Client: The target is a helix-turn-helix conjugative transposon-like domain-containing protein from the Terrabacteria group: MPKELTPTFTVISKACDGDETAISKILEFYDPYINQCCMRPFYDDNNNLRLAVDLEMKGFIKEAIIRKILNFDIKRF

The starting nanobody is: QVQLVESGGGLVQVGGSLRLSCVVSGSLFKFLTAGWYRQAPGKRREMVADIDMDGVTKYAGSVKGRFTISRDNAKKTSYLQMNNVKPEDTGVYYCRLRLGGNYWGQGTQVTVSS

This is the structural model for those sequences.
Amino acid sequence: MPKELTPTFTVISKACDGDETAISKILEFYDPYINQCCMRPFYDDNNNLRLAVDLEMKGFIKEAIIRKILNFDIKRF
Amino acid sequence: QVQLVESGGGLVQVGGSLRLSCVVSGSLFKFLTAGWYRQAPGKRREMVADIDMDGVTKYAGSVKGRFTISRDNAKKTSYLQMNNVKPEDTGVYYCRLRLGGNYWGQGTQVTVSS
């Protein structure tokens, strides 16, 4: 996991406030990890077992991450 | 806060084409799943197409191969290209945005005539 691009507190804070660039940075940083979590087996044209990213699952995971980022401030009410 | 405005509805002949647009006001459009639903008289509102933030699409079986959903994040707009329309495509088409909850437009009428 690349550590040089780990989101800073400032980036996380801006993302929680709805900053689109900050949200994108968080998603980009975690993209390789999300891909690993979504790897699923399938059979290719030669009937060989291969792993590929389940794109529908990846979409739902990213949506859930964005929801958590935007709802992080709910306790401040 | 989020407002959705559909356009492009109207009369279209069987076998013809029509392009619907949904312009979104507000922020965060690029992170939302955009979609189109429709409702015919006396029927329940049904999903037509979805497109997520990465461009992954899903279609109802009845429109697959005929309709294409797309998005332009710079214009905060989703599109439904309707080709080879059939009488059963007649109804009110609603733009939908999803992030946890749903945000709906007012609807635009599409009427397919012979």
């Amino acid at each position: 996991m690349p550590k040089e691009l780990t989101p800073t507190f400032t980036v996380i804070s801006k993302a929680c406030d709805g900053d689109e660039t900050a949200i994108s940075k968080i998603l980009e940083f975690y993209d390789p990890y999300i891909n690993q979590c979504c790897m699923r087996p399938f059979y290719d044209d030669n009937n060989n077992l291969r792993l590929a990213v389940d794109l529908e699952m990846k979409g739902f995971i990213k949506e859930a991450i964005i929801r958590k980022i935007l709802n992080f401030d709910i306790k401040r009410f | 806060q989020v407002q959705l405005v559909e356009s492009g509805g109207g009369l279209v002949q069987v076998g013809g084409s029509l392009r619907l647009s949904c312009v979104v006001s507000g922020s965060l459009f690029k992170f939302l799943t955009a979609g189109w639903y429709r409702q015919a008289p006396g029927k329940r509102r049904e999903m037509v197409a979805d497109i997520d933030m990465d461009g992954v699409t899903k279609y109802a079986g009845s429109v697959k191969g005929r309709f294409t959903i797309s998005r332009d994040n710079a214009k905060k707009t989703s599109y439904l290209q309707m080709n080879n329309v059939k009488p059963e495509d007649t109804g009110v088409y609603y733009c939908r945005l999803r992030l946890g909850g749903n945000y709906w437009g007012q609807g635009t009428q599409v009427t397919v005539s012979s």

Consultant: Every structure and binding effect here is inferred by computation rather than measured.

Client: Numbering sequentially along each chain, would the binder with Phe31→Tyr and Asp54→Arg be preferred over the start?

Consultant: No, the start is predicted to bind far better and remains the running best. Its Phe31, in CDR1, rests against target Glu20, Ile23, Leu27 and Ile66, while Asp54, in CDR2, forms a salt bridge with target Lys62. Arginine could repel that lysine, but the variant has no reliable modelled placement to check.

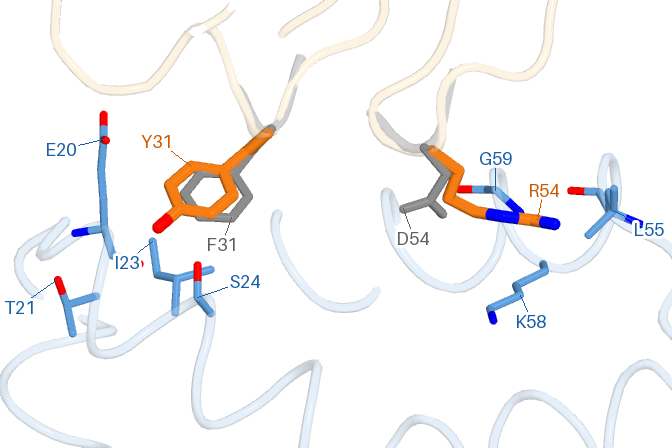
Phe31→Tyr and Asp54→Arg laid onto the earlier pose, with old side chains gray, new ones orange, and target residues including Glu20, Ile23 and Leu55 blue. Dashes in these pictures mark polar contacts in a single prediction; the description keeps to bonds found in a majority of the models.

Client: How does binding shift, if at all, with Lys30→Thr, Thr33→Arg and Arg98→Tyr?

Consultant: It shifts sharply downward in the prediction. In CDR1, Lys30 leans on target Glu20 and Thr33 grazes target Glu63, which pairs with Arg98 of CDR3. The new contacts are uncertain, but neutral tyrosine cannot keep that salt bridge, and arginine may be too bulky at 33.

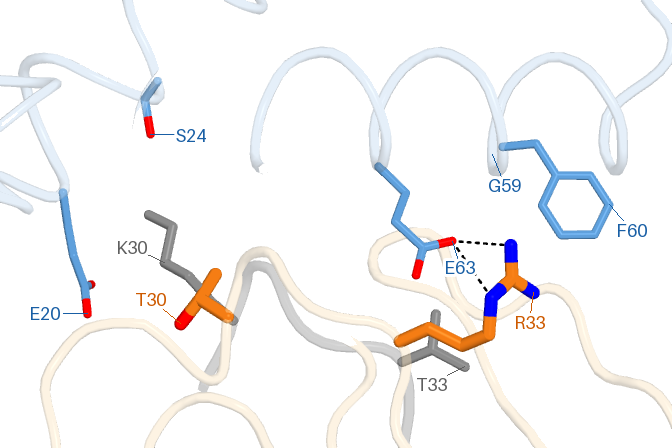
Thr33→Arg and Lys30→Thr, with target Glu20, Phe60 and Glu63.

Client: Explain briefly how Leu28→Thr with Thr33→His changes binding.

Consultant: They are predicted to erode it severely. Leu28 in CDR1 sits against target Gly18, Glu20 and Leu70. Smaller, polar threonine may cover that patch poorly, and histidine may crowd target Glu63, though no dependable pose emerges.

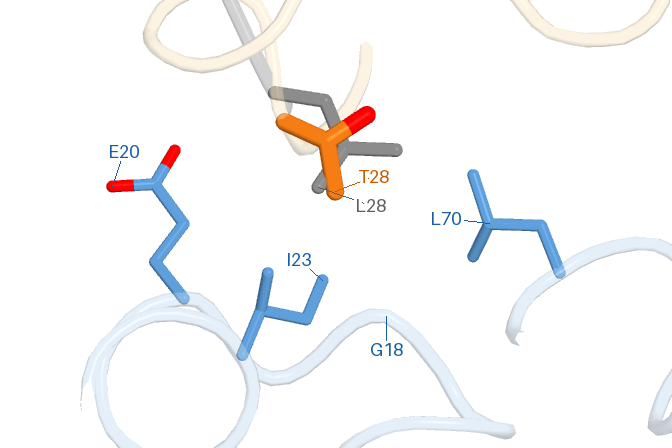
Leu28→Thr, with target Gly18, Glu20 and Leu70.

Client: Do Ser27→Tyr, Leu28→Arg and Phe31→Ile hurt binding?

Consultant: Yes, they hurt predicted binding. Binder Ser27 only brushes target Glu20, so the other two CDR1 changes are likelier causes: one puts charge near target Leu70, and the other removes the ring from a hydrophobic patch. Where the new side chains settle is unclear.

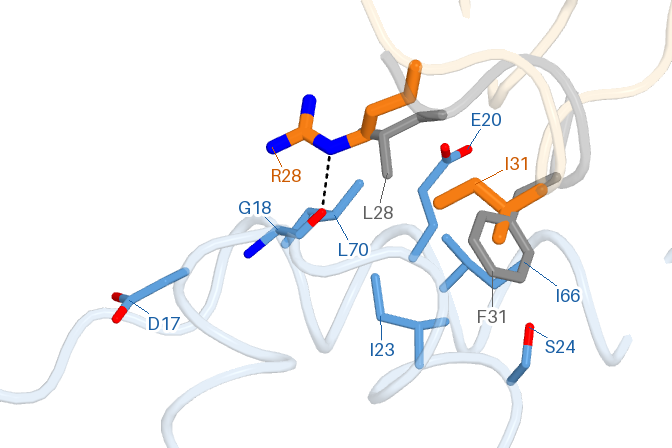
Phe31→Ile and Leu28→Arg, with target Glu20, Ile23, Ile66 and Leu70.

Client: Would Ser27→Ala, Lys30→Phe and Phe31→Tyr be preferred over the running best?

Consultant: No, the running best is expected to bind much better. This variant cannot be placed with confidence. Its CDR1 loses a positive charge beside target Glu20 and adds a hydroxyl to the ring facing target Ile23 and Leu27; either could be costly.

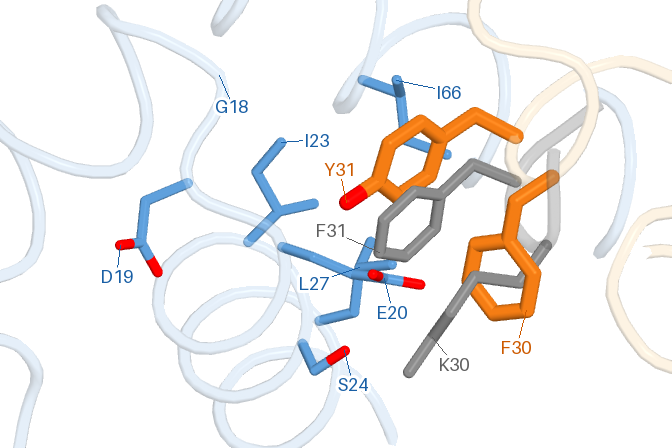
Phe31→Tyr and Lys30→Phe, with target Glu20, Ile23 and Leu27.

Client: Can you tell me how binding shifts with Leu28→Arg, Phe31→Ile and Leu99→Phe?

Consultant: Computed binding shifts far downward. Leu99 in CDR3 lies along target Glu63, Ile66 and Arg67, where a rigid ring may fit poorly. Three hydrophobic contacts are altered at once, and without a trustworthy pose their effects cannot be separated.

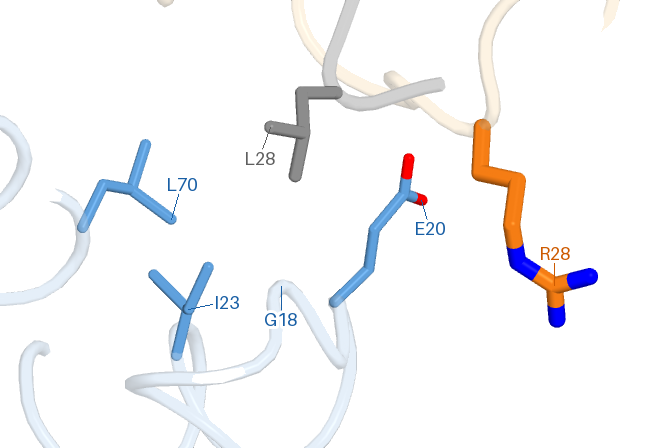
Leu28→Arg laid onto the earlier pose, with target Gly18, Glu20 and Leu70.

Client: What do Asp54→Asn and Gly100→Asp do?

Consultant: They erode modelled binding. Asparagine lacks the charge that paired with target Lys62. Gly100 in CDR3 hydrogen-bonds through its backbone to target Glu63, so aspartate could bring like charges together. The new arrangement is unresolved.

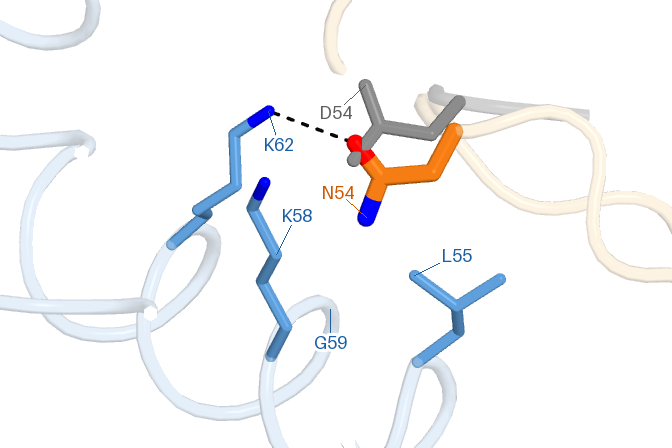
Asp54→Asn, with target Leu55, Lys58 and Lys62.

Client: Does combining Ser27→Gly, Val56→Ala and Gly100→Arg hurt?

Consultant: Yes, predicted binding suffers greatly, and no convincing pose remains. Val56 in CDR2 touches target Leu55, which alanine may not reach. Glycine may loosen CDR1, while arginine might disturb the backbone contact with target Glu63 despite its complementary charge.

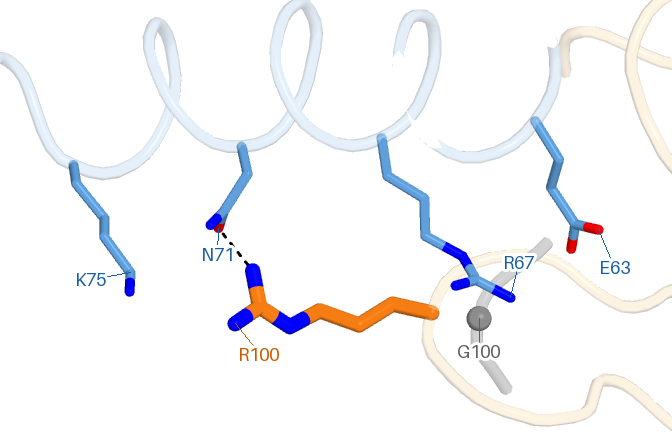
Gly100→Arg, with target Glu63, Arg67 and Lys75.

Client: Would Phe31→Leu with Arg98→Leu engage the target better?

Consultant: No, the predictions strongly favor the running best. Leucine offers target Ile23, Leu27 and Ile66 less surface than the binder's ring did, and at 98 it cannot form the salt bridge to target Glu63. The variant's own contacts are uncertain.

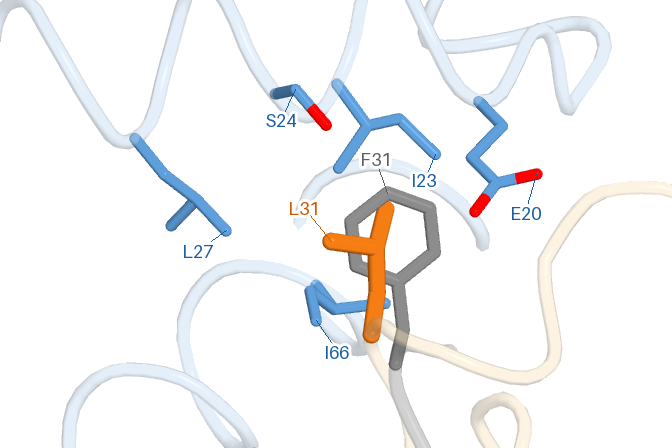
Phe31→Leu, with target Ile23, Leu27 and Ile66.

Client: Which way, if any, does binding move with Leu28→Tyr, Phe29→Tyr and Leu99→Lys?

Consultant: It is predicted to drop steeply. Phe29 in CDR1 hardly meets target Glu20, but tyrosine at 28 may crowd target Gly18, and lysine at 99 would bring positive charge near target Ile66 and Arg67. No reliable pose supports a firmer explanation.

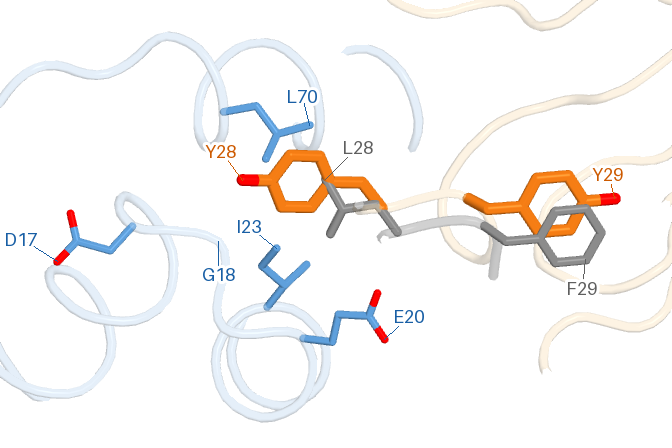
Leu28→Tyr and Phe29→Tyr, with target Gly18, Glu20 and Leu70.

Client: Explain how Ser27→Arg with Phe31→Tyr affects binding.

Consultant: They erode it in the prediction. Binder Arg27 skims target Asp17 and Gly18, where serine skimmed Glu20. Binder Tyr31 keeps the ring's packing and adds hydrogen bonds to target Ser24 and the Glu20 backbone, while binder Lys30 gains a salt bridge to that glutamate. These contacts don't explain the decline.

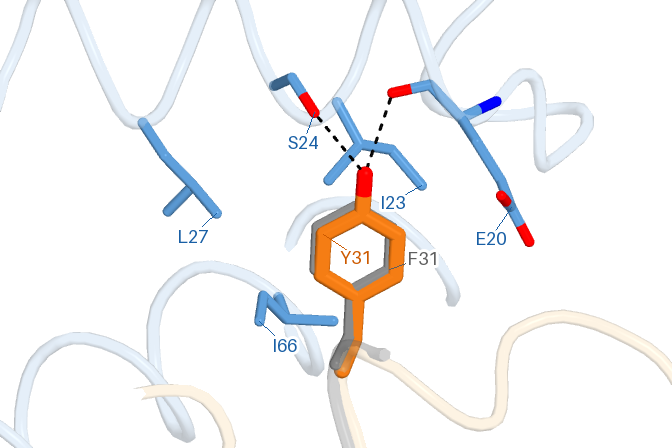
Phe31→Tyr, with target Glu20, Ser24 and Ile66.

Client: Do Asp54→Asn and Val56→Ile hurt binding?

Consultant: Yes, they are expected to hurt badly. CDR2 again gives up its charge pairing with target Lys62, and isoleucine may sit awkwardly against target Leu55, although the variant's placement is too uncertain to tell.

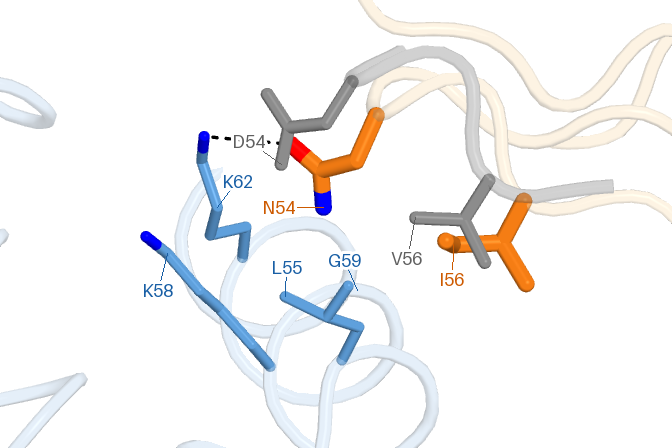
Asp54→Asn and Val56→Ile, with target Leu55 and Lys62.

Client: Would Asp54→Ile with Leu99→Val be preferred over the running best?

Consultant: No, predicted binding is about equal, so the start stays. Binder Ile54 trades the salt bridge for packing along target Leu55, Lys58, Gly59 and Lys62, while the shorter Val99 only grazes target Ile66, Arg67 and Leu70.

Elsewhere, binder Lys30 gains a salt bridge to target Glu20, and Thr33 a hydrogen bond to target Glu63. Binder Leu28 loses its backbone bond to target Glu20, and Met53 leaves target Leu27. Gains and losses plausibly cancel.

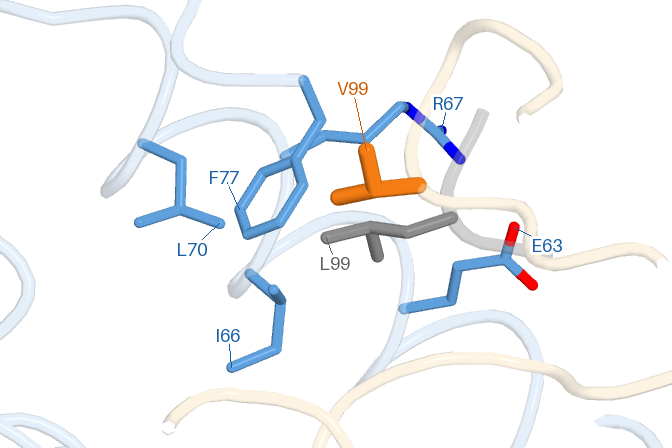
Leu99→Val, with target Ile66, Arg67 and Leu70.

Client: How does binding shift, if at all, with Lys30→Gln, Asp52→Asn and Val56→Leu?

Consultant: It shifts upward in the prediction, and all three enter the running best. Binder Gln30 hydrogen-bonds to target Glu20, where lysine simply rested. The longer Leu56 keeps target Leu55 and also reaches Glu56. Position 52 in CDR2 brushes target Gly59 either way, though shedding its charge may suit the acidic surroundings. This trial isolates none of them.

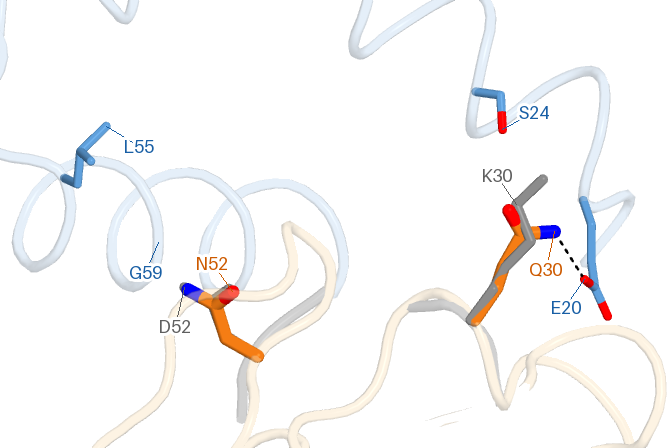
Lys30→Gln and Asp52→Asn, with target Glu20 and Gly59.

Client: Briefly, how do Asn52→Pro and Met53→Glu change binding?

Consultant: They are predicted to erode it heavily against the new running best, leaving no credible pose. Met53 in CDR2 nestles against target Leu27, Lys62 and Ile66. Burying glutamate in that largely nonpolar site is probably costly, and proline may distort the loop.

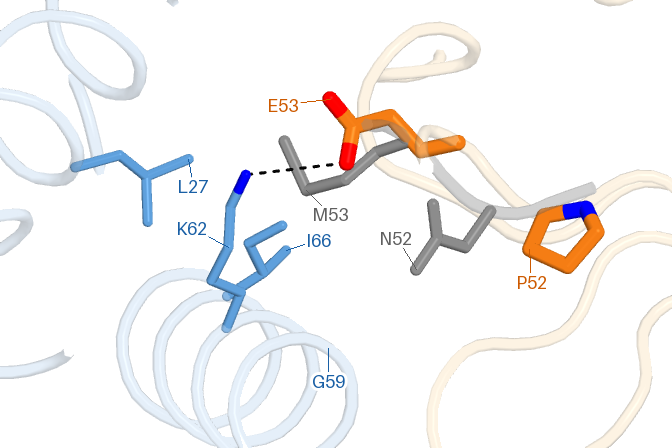
Met53→Glu and Asn52→Pro, with target Leu27, Lys62 and Ile66.

Client: Do Leu32→Phe and Gly101→Ile hurt binding?

Consultant: No, they help predicted binding, and both are kept. Neither position had a steady target contact before. Now Ile101 in CDR3 packs against target Ile74 and Lys75, and Phe32 in CDR1 lightly touches that isoleucine. Binder Ser27 gains a hydrogen bond to the target's Phe77 backbone, and Thr33 one to target Glu63, while binder Leu28 and Leu99 lose target Leu70 and Arg67, respectively. The wider hydrophobic footprint may explain the gain, but the credit belongs to the pair.

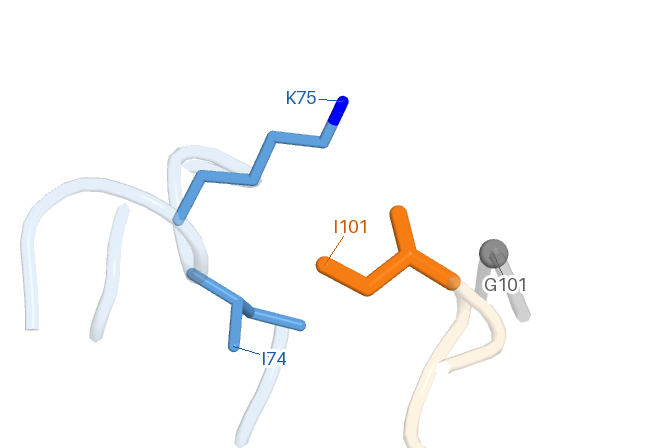
Gly101→Ile, with target Ile74 and Lys75.

Client: Which design is best overall?

Consultant: The one carrying Lys30→Gln, Leu32→Phe, Asp52→Asn, Val56→Leu and Gly101→Ile. It is predicted to bind far better than the start, with moderate confidence in its interface: QVQLVESGGGLVQVGGSLRLSCVVSGSLFQFFTAGWYRQAPGKRREMVADINMDGLTKYAGSVKGRFTISRDNAKKTSYLQMNNVKPEDTGVYYCRLRLGINYWGQGTQVTVSS

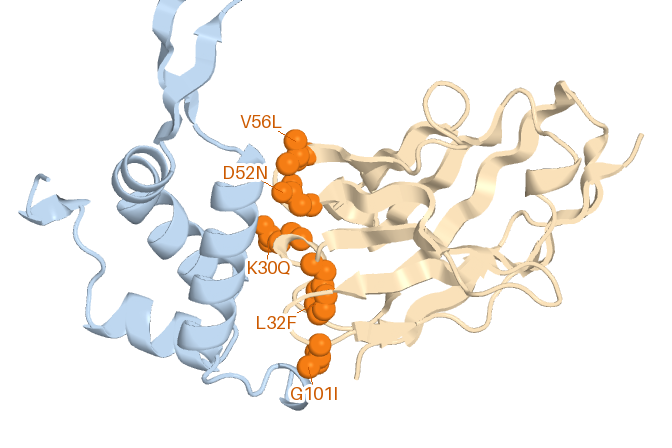
The final complex, with the target pale blue, the binder pale orange, and side chains that differ from the start as orange spheres.

Client: What does this target want from a binder?

Consultant: The predictions favor hydrophobic side chains along its helices: binder Phe31 on target Ile23, Leu27 and Ile66, binder Met53 and Leu99 also on Ile66, Leu56 on target Leu55, and Ile101 on target Ile74. Binder Leu28 adds packing against target Glu20 and Phe77.

Around these, they favor matched polar partners: binder Arg98 and Thr33 for target Glu63, binder Lys58 for target Glu56, binder Gln30 for target Glu20, and binder Asp54 for target Lys62, although isoleucine at 54 is tolerated in one combination.

They disfavor combinations that replace binder Leu28, Phe31 or Arg98, put charge at 53, 99 or 100, or place asparagine or arginine at 54. Because changes always come in groups, each preference is an inference.